Student: The target is a protein from Actinomycetota containing a transcriptional coactivator p15 (PC4) C-terminal domain, and the binder is a nanobody, numbered sequentially along its chain.

Target: MSTDAPGLPAAGFDRPLLEHEVRRDGRVIATLRAHYTETGVTVESRVFPVTENGGTTALNRPFAFSTIDHARRFVDEALVAFEYLNCTVA

Starting nanobody: QVQLQESGGGLVQPGGSLRLSCAASGRTFDSYQTSWFRQAPGKEREFVATALLNGRLIFYADSVQGRFTVSRDNAKNTVYLQMNSLKPEDTAVYYCAIRLYSDGPPPLQYWGQGTQVTVSS

A model of the two together, with the target as the first chain:
């Protein structure tokens, strides 16, 4: 029996409501992903600073919102800020 | 209608400090992004700082990081730019701006008239 029966929503990990990748000088420096939660929407930010140890340790910072509209406004504000910082957003 | 007025500019010695104010009238600062820009003579306007989430998250241009601080007083509808360790290259007209998302897409951006900052011996 196939697990992909027609007409039913796929089970599994939810796709993000919003997903953006932020680059500067050809390097990914941040990602933003939004997901529904039990109480609203969370925007997960991951920031990839370059360390002196030659590695990149992702720094995660969640931001919680009661509605998708508030989360979308925050994401829009963040993307504008990255554009001001001469980043490319995809 | 939103009107913005900057104040606090002036002449200061290198290494000195100034605090700029940006007062809004017509609406409150709720739920919008505030930013500072500057323009030196003969140069393009450049980004200085932007505050998101009512000032909870702030981004700075590399040239001012660690020297400038943004804060806001929502009760007074005022945003501040504290400028420390000022250098001659900080000399410019400083502008505040807001993006107001409640006006629908695309958001409208409002600008103040600017305040002159001069860092000179």

Where do they meet?

Tutor: On the target's helical surface from Arg73 to Leu85, and on its neighbouring strand residues Phe63 and Phe65. All structures and binding effects here are computed predictions, with no laboratory measurement behind them. The starting nanobody is our baseline until a design improves on it.

Student: What does L53I do, in CDR2?

Tutor: It is predicted to be severely damaging. The binder's Leu53 nestles against the target's Phe63, Phe65 and Phe74, but with isoleucine no reliable binding arrangement emerges. Isoleucine is equally hydrophobic but branches nearer the backbone, so this aromatic cluster probably selects for shape.

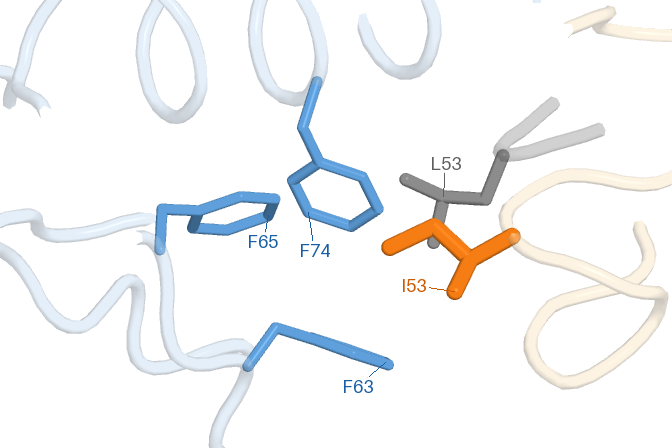
L53I beside target Phe63, Phe65 and Phe74, with the old side chain gray, the new one orange and target residues blue. Each close-up shows one of several predicted models, with close polar atoms joined by dashes; the description keeps to bonds found in a majority of the models.

Student: And S35G+L53I+F59Y?

Tutor: That is a far poorer predicted binder, with no dependable placement. In the baseline, Ser35 in CDR1 grazes the target's Tyr84, and Phe59 in CDR2 covers its Ala81, Phe82 and Leu85. L53I is harmful alone, so we learn little about its companions.

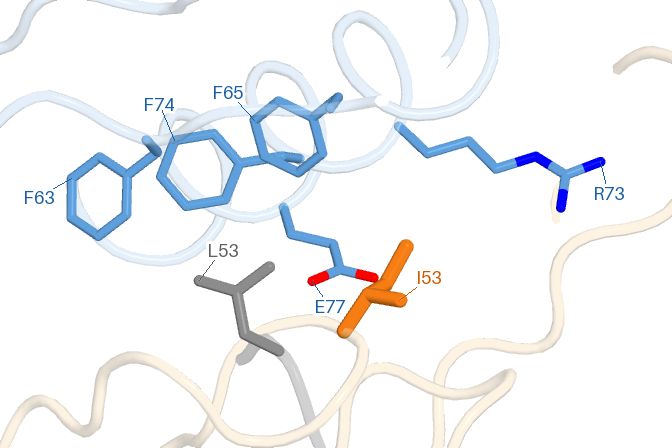
L53I overlaid on the baseline pose, near target Phe63, Phe65 and Phe74.

Student: How about Y32L+Q33F+L52I?

Tutor: The combination is predicted to be tolerated, though the nanobody sits differently. In CDR1, Tyr32 only brushes the target's Glu77, while Gln33 contacts Glu77 and Val80 and hydrogen-bonds to the Glu77 backbone. Afterwards, Leu32 takes over the target's Phe74, Glu77 and Ala78 from CDR2's Leu52, Phe33 meets Ala81, and Ile52 moves to Phe82. Hydrophobic contacts are redistributed without a gain, so the baseline stays.

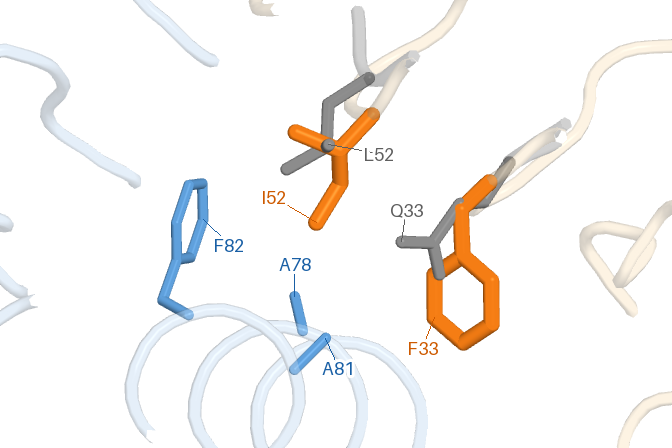
L52I and Q33F near target Ala78, Ala81 and Phe82, with the old binder overlaid on the new pose.

Student: What happens with Q33W?

Tutor: Predicted binding is much poorer, and the pose becomes uncertain. Tryptophan may be too bulky for the space Gln33 occupies against the target's Glu77 and Val80. Even the smaller phenylalanine has been accommodated only with other edits and a different pose.

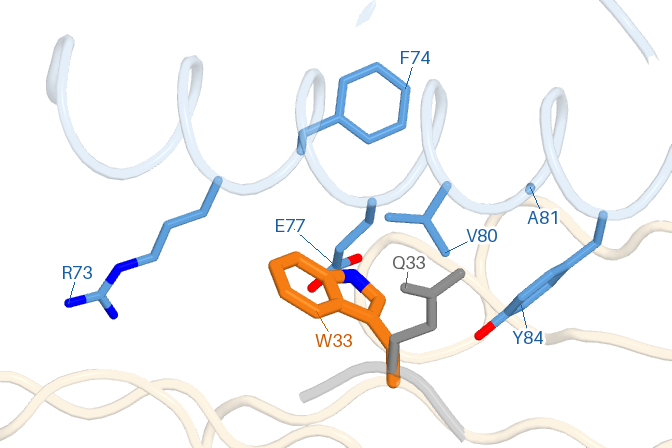
Q33W overlaid on the baseline pose, near target Glu77, Val80 and Ala81.

Student: And T50Y, in CDR2?

Tutor: This design is a far poorer predicted binder. The binder's small Thr50 fits against the target's Ala81 and Tyr84, while the tyrosine version has no credible docking position. I infer that there is little room for a ring there.

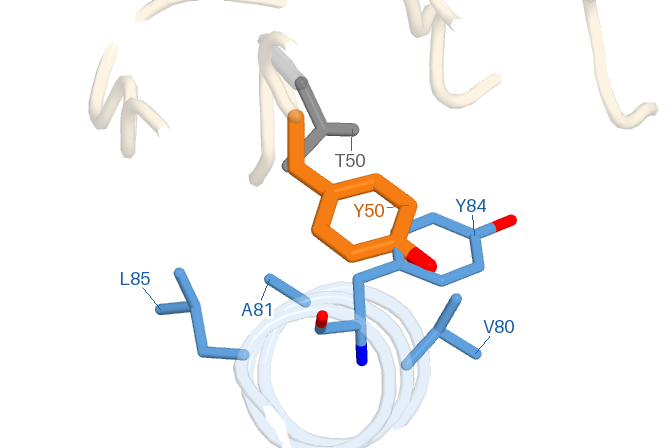
T50Y overlaid on the baseline pose, near target Ala81 and Tyr84.

Student: What about F59Y alone?

Tutor: It is predicted to be strongly damaging, leaving the complex ill-defined. The binder's Phe59 rests on the target's Ala81, Phe82 and Leu85, all nonpolar. Tyrosine's extra hydroxyl could crowd that patch or be buried without a hydrogen-bond partner.

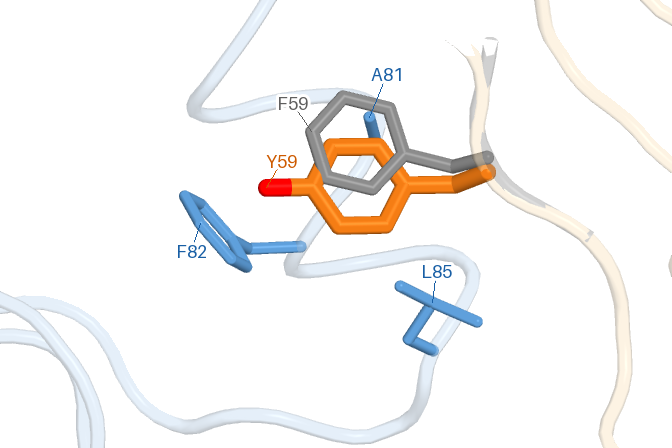
F59Y overlaid on the baseline pose, near target Ala81, Phe82 and Leu85.

Student: What does Y32F do?

Tutor: It makes a much poorer predicted binder, with no trustworthy pose. The edit removes just a hydroxyl from a residue that scarcely reaches the target's Glu77, so the contacts don't explain this result.

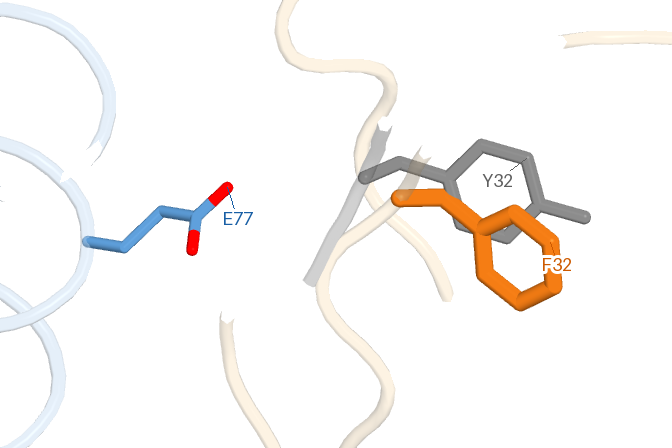
Y32F overlaid on the baseline pose, near target Glu77.

Student: How does T50D+L53I+R99K fare?

Tutor: It is predicted to be very damaging, and its placement is unresolved. Aspartate brings a charge to Thr50's spot by the target's Ala81 and Tyr84, and lysine shortens CDR3's Arg99, which leans on the target's Val80. Either might matter, but L53I could account for the loss by itself.

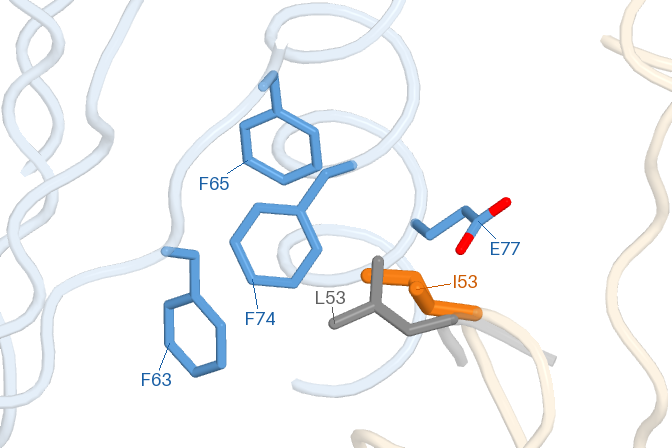
L53I overlaid on the baseline pose, near target Phe63, Phe65, Phe74 and Glu77.

Student: And Q33M?

Tutor: That edit is predicted to be advantageous. Met33 gives up glutamine's hydrogen bond to the target's Glu77 backbone, keeps contact with Glu77 and Val80, and adds Ala81. The binder's Leu52 also reaches Ala81, while Thr50 loses the target's Tyr84. A flexible, unbranched hydrophobic chain probably moulds well to this largely nonpolar stretch of helix. Q33M joins the baseline.

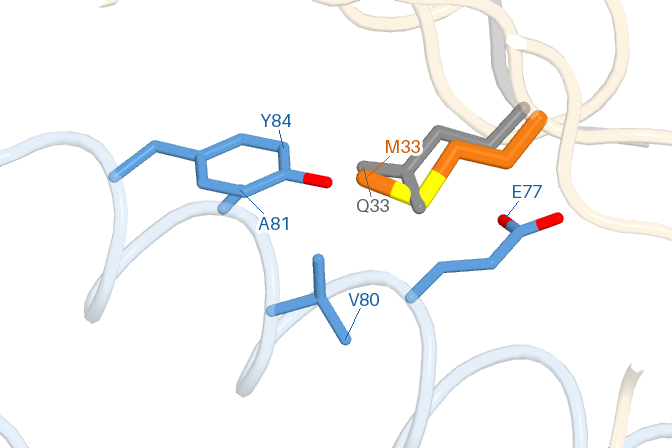
Q33M beside target Glu77, Val80, Ala81 and Tyr84.

Student: What about S31I, in CDR1?

Tutor: It is tolerated, with about the same predicted binding. Neither side chain makes lasting contact with the target. The binder's Tyr32 gains the target's Arg73 and Glu77, plus a hydrogen bond to the Phe74 backbone, but Met33 loses Glu77 and Leu52 loses Ala78 and Ala81. These shifts may cancel, and the edit is not kept.

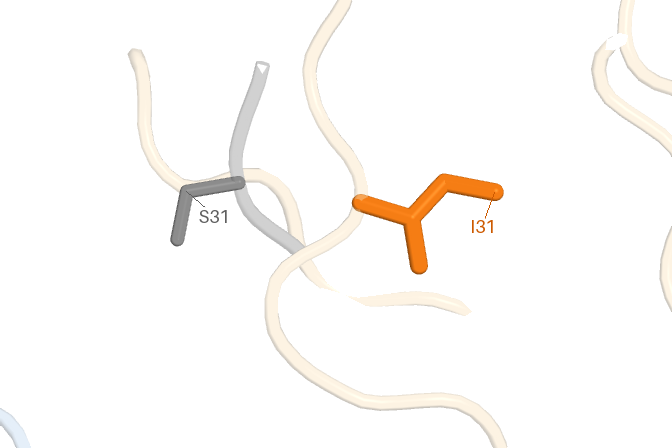
S31I with the old binder overlaid on the new pose, and no target residue close enough to draw.

Student: What comes of L53I+Y101K+Q109E?

Tutor: A far poorer predicted binder. Ile53 keeps the target's Phe63 and Phe74, but loses Phe65 and the hydrogen bond that Leu53's backbone makes to Glu77 in this baseline. In CDR3, Tyr101 lies against the target's Arg73, Asp76 and Glu77 and hydrogen-bonds to Asp76, whereas Lys101 holds none of them. Glu109 loses Gln109's hydrogen bond to the target's Tyr84, and the binder's Arg99 loses a salt bridge with Asp76.

New contacts from the binder's Met33, Leu52 and Phe59 apparently cannot compensate. L53I is again a suspect, but the edits' shares cannot be separated.

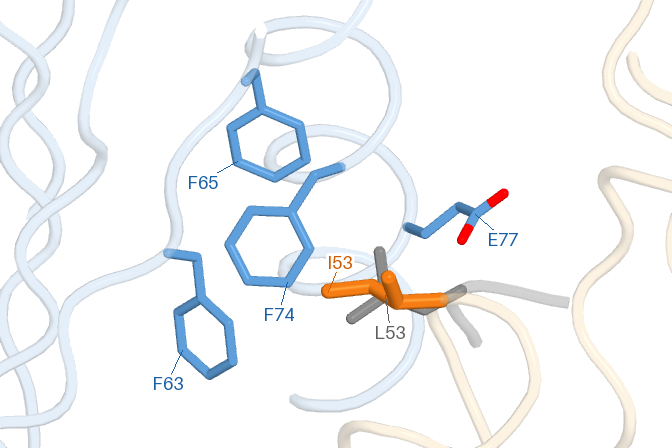
L53I beside target Phe63, Phe65, Phe74 and Glu77.

Student: And M33F+L53F+F59Y?

Tutor: Together they are predicted to be severely damaging, with no convincing pose. Rigid rings replace Met33 against the target's helix and Leu53 against its phenylalanine cluster, so crowding is plausible. However, F59Y alone harms the starting nanobody, so neither new ring is proven responsible.

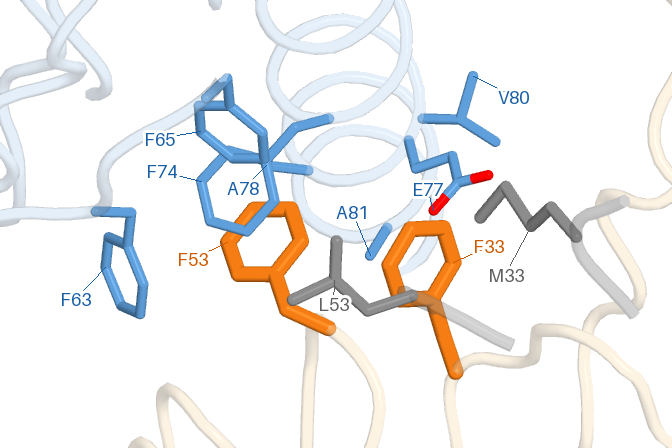
L53F and M33F near target Phe63, Phe65, Phe74, Glu77, Val80 and Ala81.

Student: What does R99Y do?

Tutor: It gives a much poorer predicted binder that cannot be placed with confidence. In this baseline, Arg99 touches the target's Val80 and forms a salt bridge with its Asp76. Tyrosine lacks both the positive charge and the flexible reach, and either loss may matter.

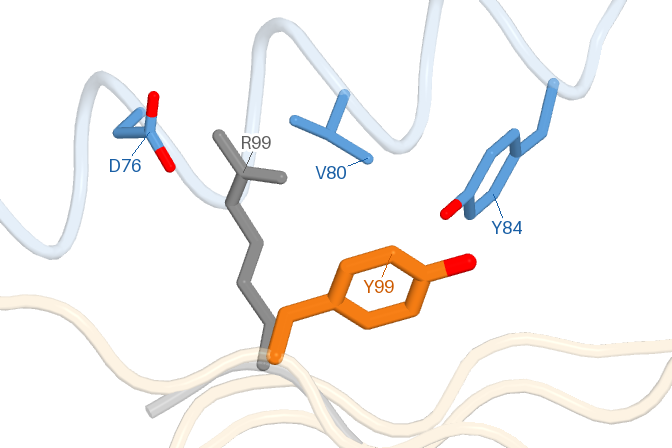
R99Y overlaid on the baseline pose, near target Asp76, Val80 and Tyr84.

Student: How about L100Q+S102D+Q109E, all in CDR3?

Tutor: This is a better predicted binder, and all three edits enter the baseline. Positions 100 and 102 have no stable target contact before or after, and Glu109 only skims the target's Tyr84, to which Gln109 hydrogen-bonds. The contacts don't explain the gain, and no single edit can be credited. Evidently that hydrogen bond is dispensable in this combination.

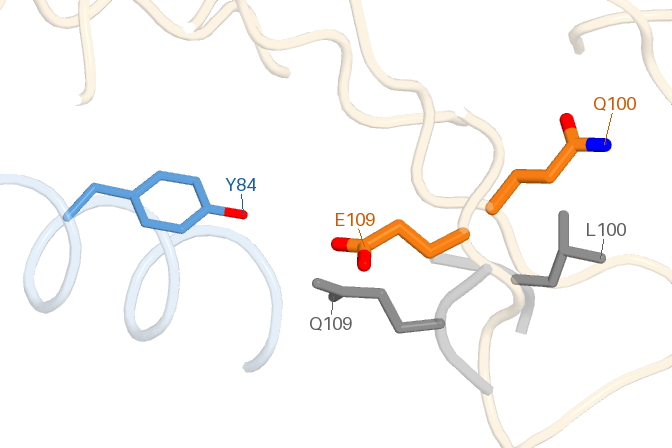
Q109E and L100Q, with target Tyr84.

Student: And L57R, in CDR2?

Tutor: It is predicted to be damaging. The binder's Leu57 lies on the target's Phe63 and Phe74. Arginine gives up those contacts and brings its positive charge near the target's Arg61, so lost hydrophobic burial and repulsion probably both contribute.

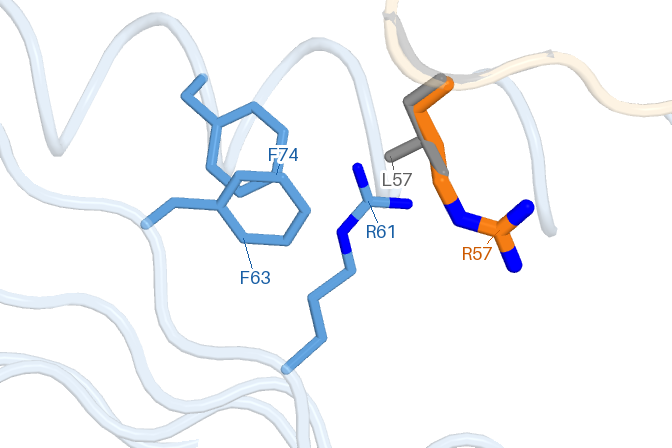
L57R near target Arg61, Phe63 and Phe74.

Student: What about S31I+L52I+I58T?

Tutor: These are predicted to be tolerated, with no clear gain, so the baseline stands. Ile52 meets the target's Phe74, Glu77 and Ala78 just as Leu52 does. Position 31 and CDR2's position 58 stay without persistent target contacts, and the binder's Tyr32 picks up the target's Arg73. Position 52 seems more forgiving of branching than its neighbour 53.

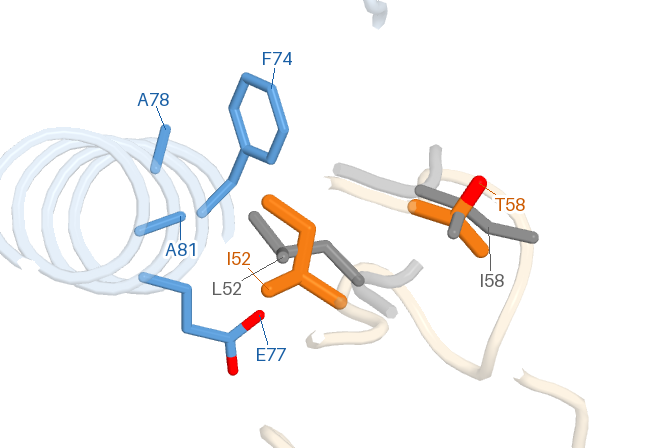
L52I and I58T, with target Phe74, Glu77, Ala78 and Ala81.

Student: And Y32R+R99D+G104V?

Tutor: Predicted binding is far poorer, and no reliable complex emerges. All three original residues touch the target only lightly in this baseline: Tyr32 at Glu77, Arg99 at Asp76, Glu77 and Val80, and CDR3's Gly104 at Arg73. Asp99 might be repelled by those acidic residues, and valine might restrict the loop, but neither effect is isolated.

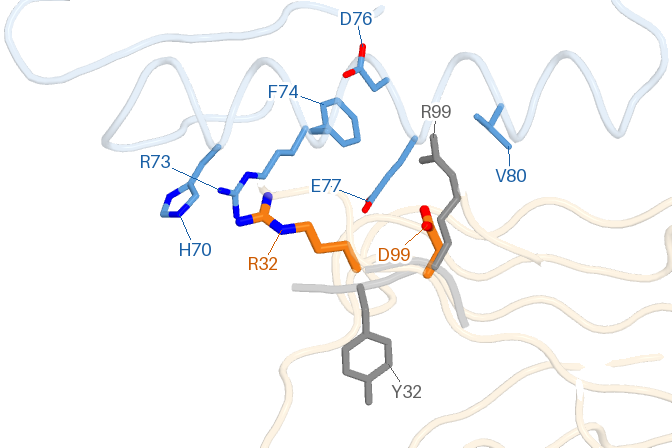
R99D and Y32R overlaid on the baseline pose, near target Arg73, Asp76, Glu77 and Val80.

Student: Which design is best overall?

Tutor: Q33M+L100Q+S102D+Q109E. It is a better predicted binder than the start, though its modelled interface is only moderately certain.

Final nanobody: QVQLQESGGGLVQPGGSLRLSCAASGRTFDSYMTSWFRQAPGKEREFVATALLNGRLIFYADSVQGRFTVSRDNAKNTVYLQMNSLKPEDTAVYYCAIRQYDDGPPPLEYWGQGTQVTVSS

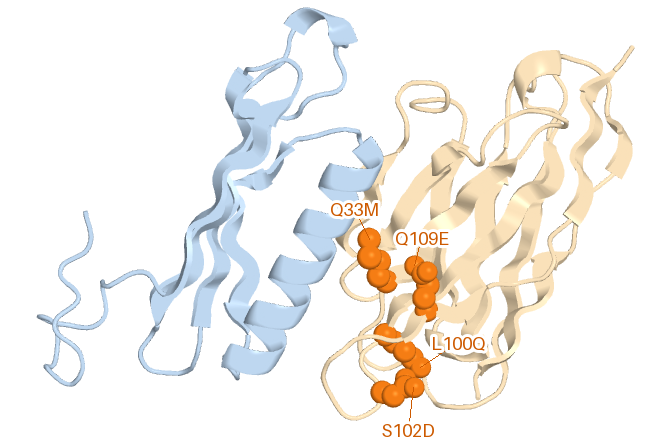
The final complex, with the target pale blue, the binder pale orange and side chains differing from the start as orange spheres.

Student: So what does this target want from a binder?

Tutor: The predictions favor closely fitted hydrophobic side chains. On the binder, that means leucines at 53 and 57 for the target's phenylalanine cluster, leucine or isoleucine at 52, and flexible methionine at 33 along the helix. Small Thr50 suits the target's Ala81, and Phe59 suits its Ala81, Phe82 and Leu85.

The binder's framework Phe37 and Phe47 both meet the target's Tyr84, and its Asp62 forms a salt bridge with the target's Arg24, though none of these is varied. Near the target's Arg73 and Asp76, the favored design keeps Tyr101 and Arg99, and CDR3 accepts polar or acidic residues at 100, 102 and 109 as a set.

The predictions argue against isoleucine at 53, tryptophan at 33, tyrosine at 50, 59 or 99, phenylalanine at 32, and arginine at 57 beside the target's Arg61. On this surface, even adding or removing a hydroxyl can carry a large predicted cost.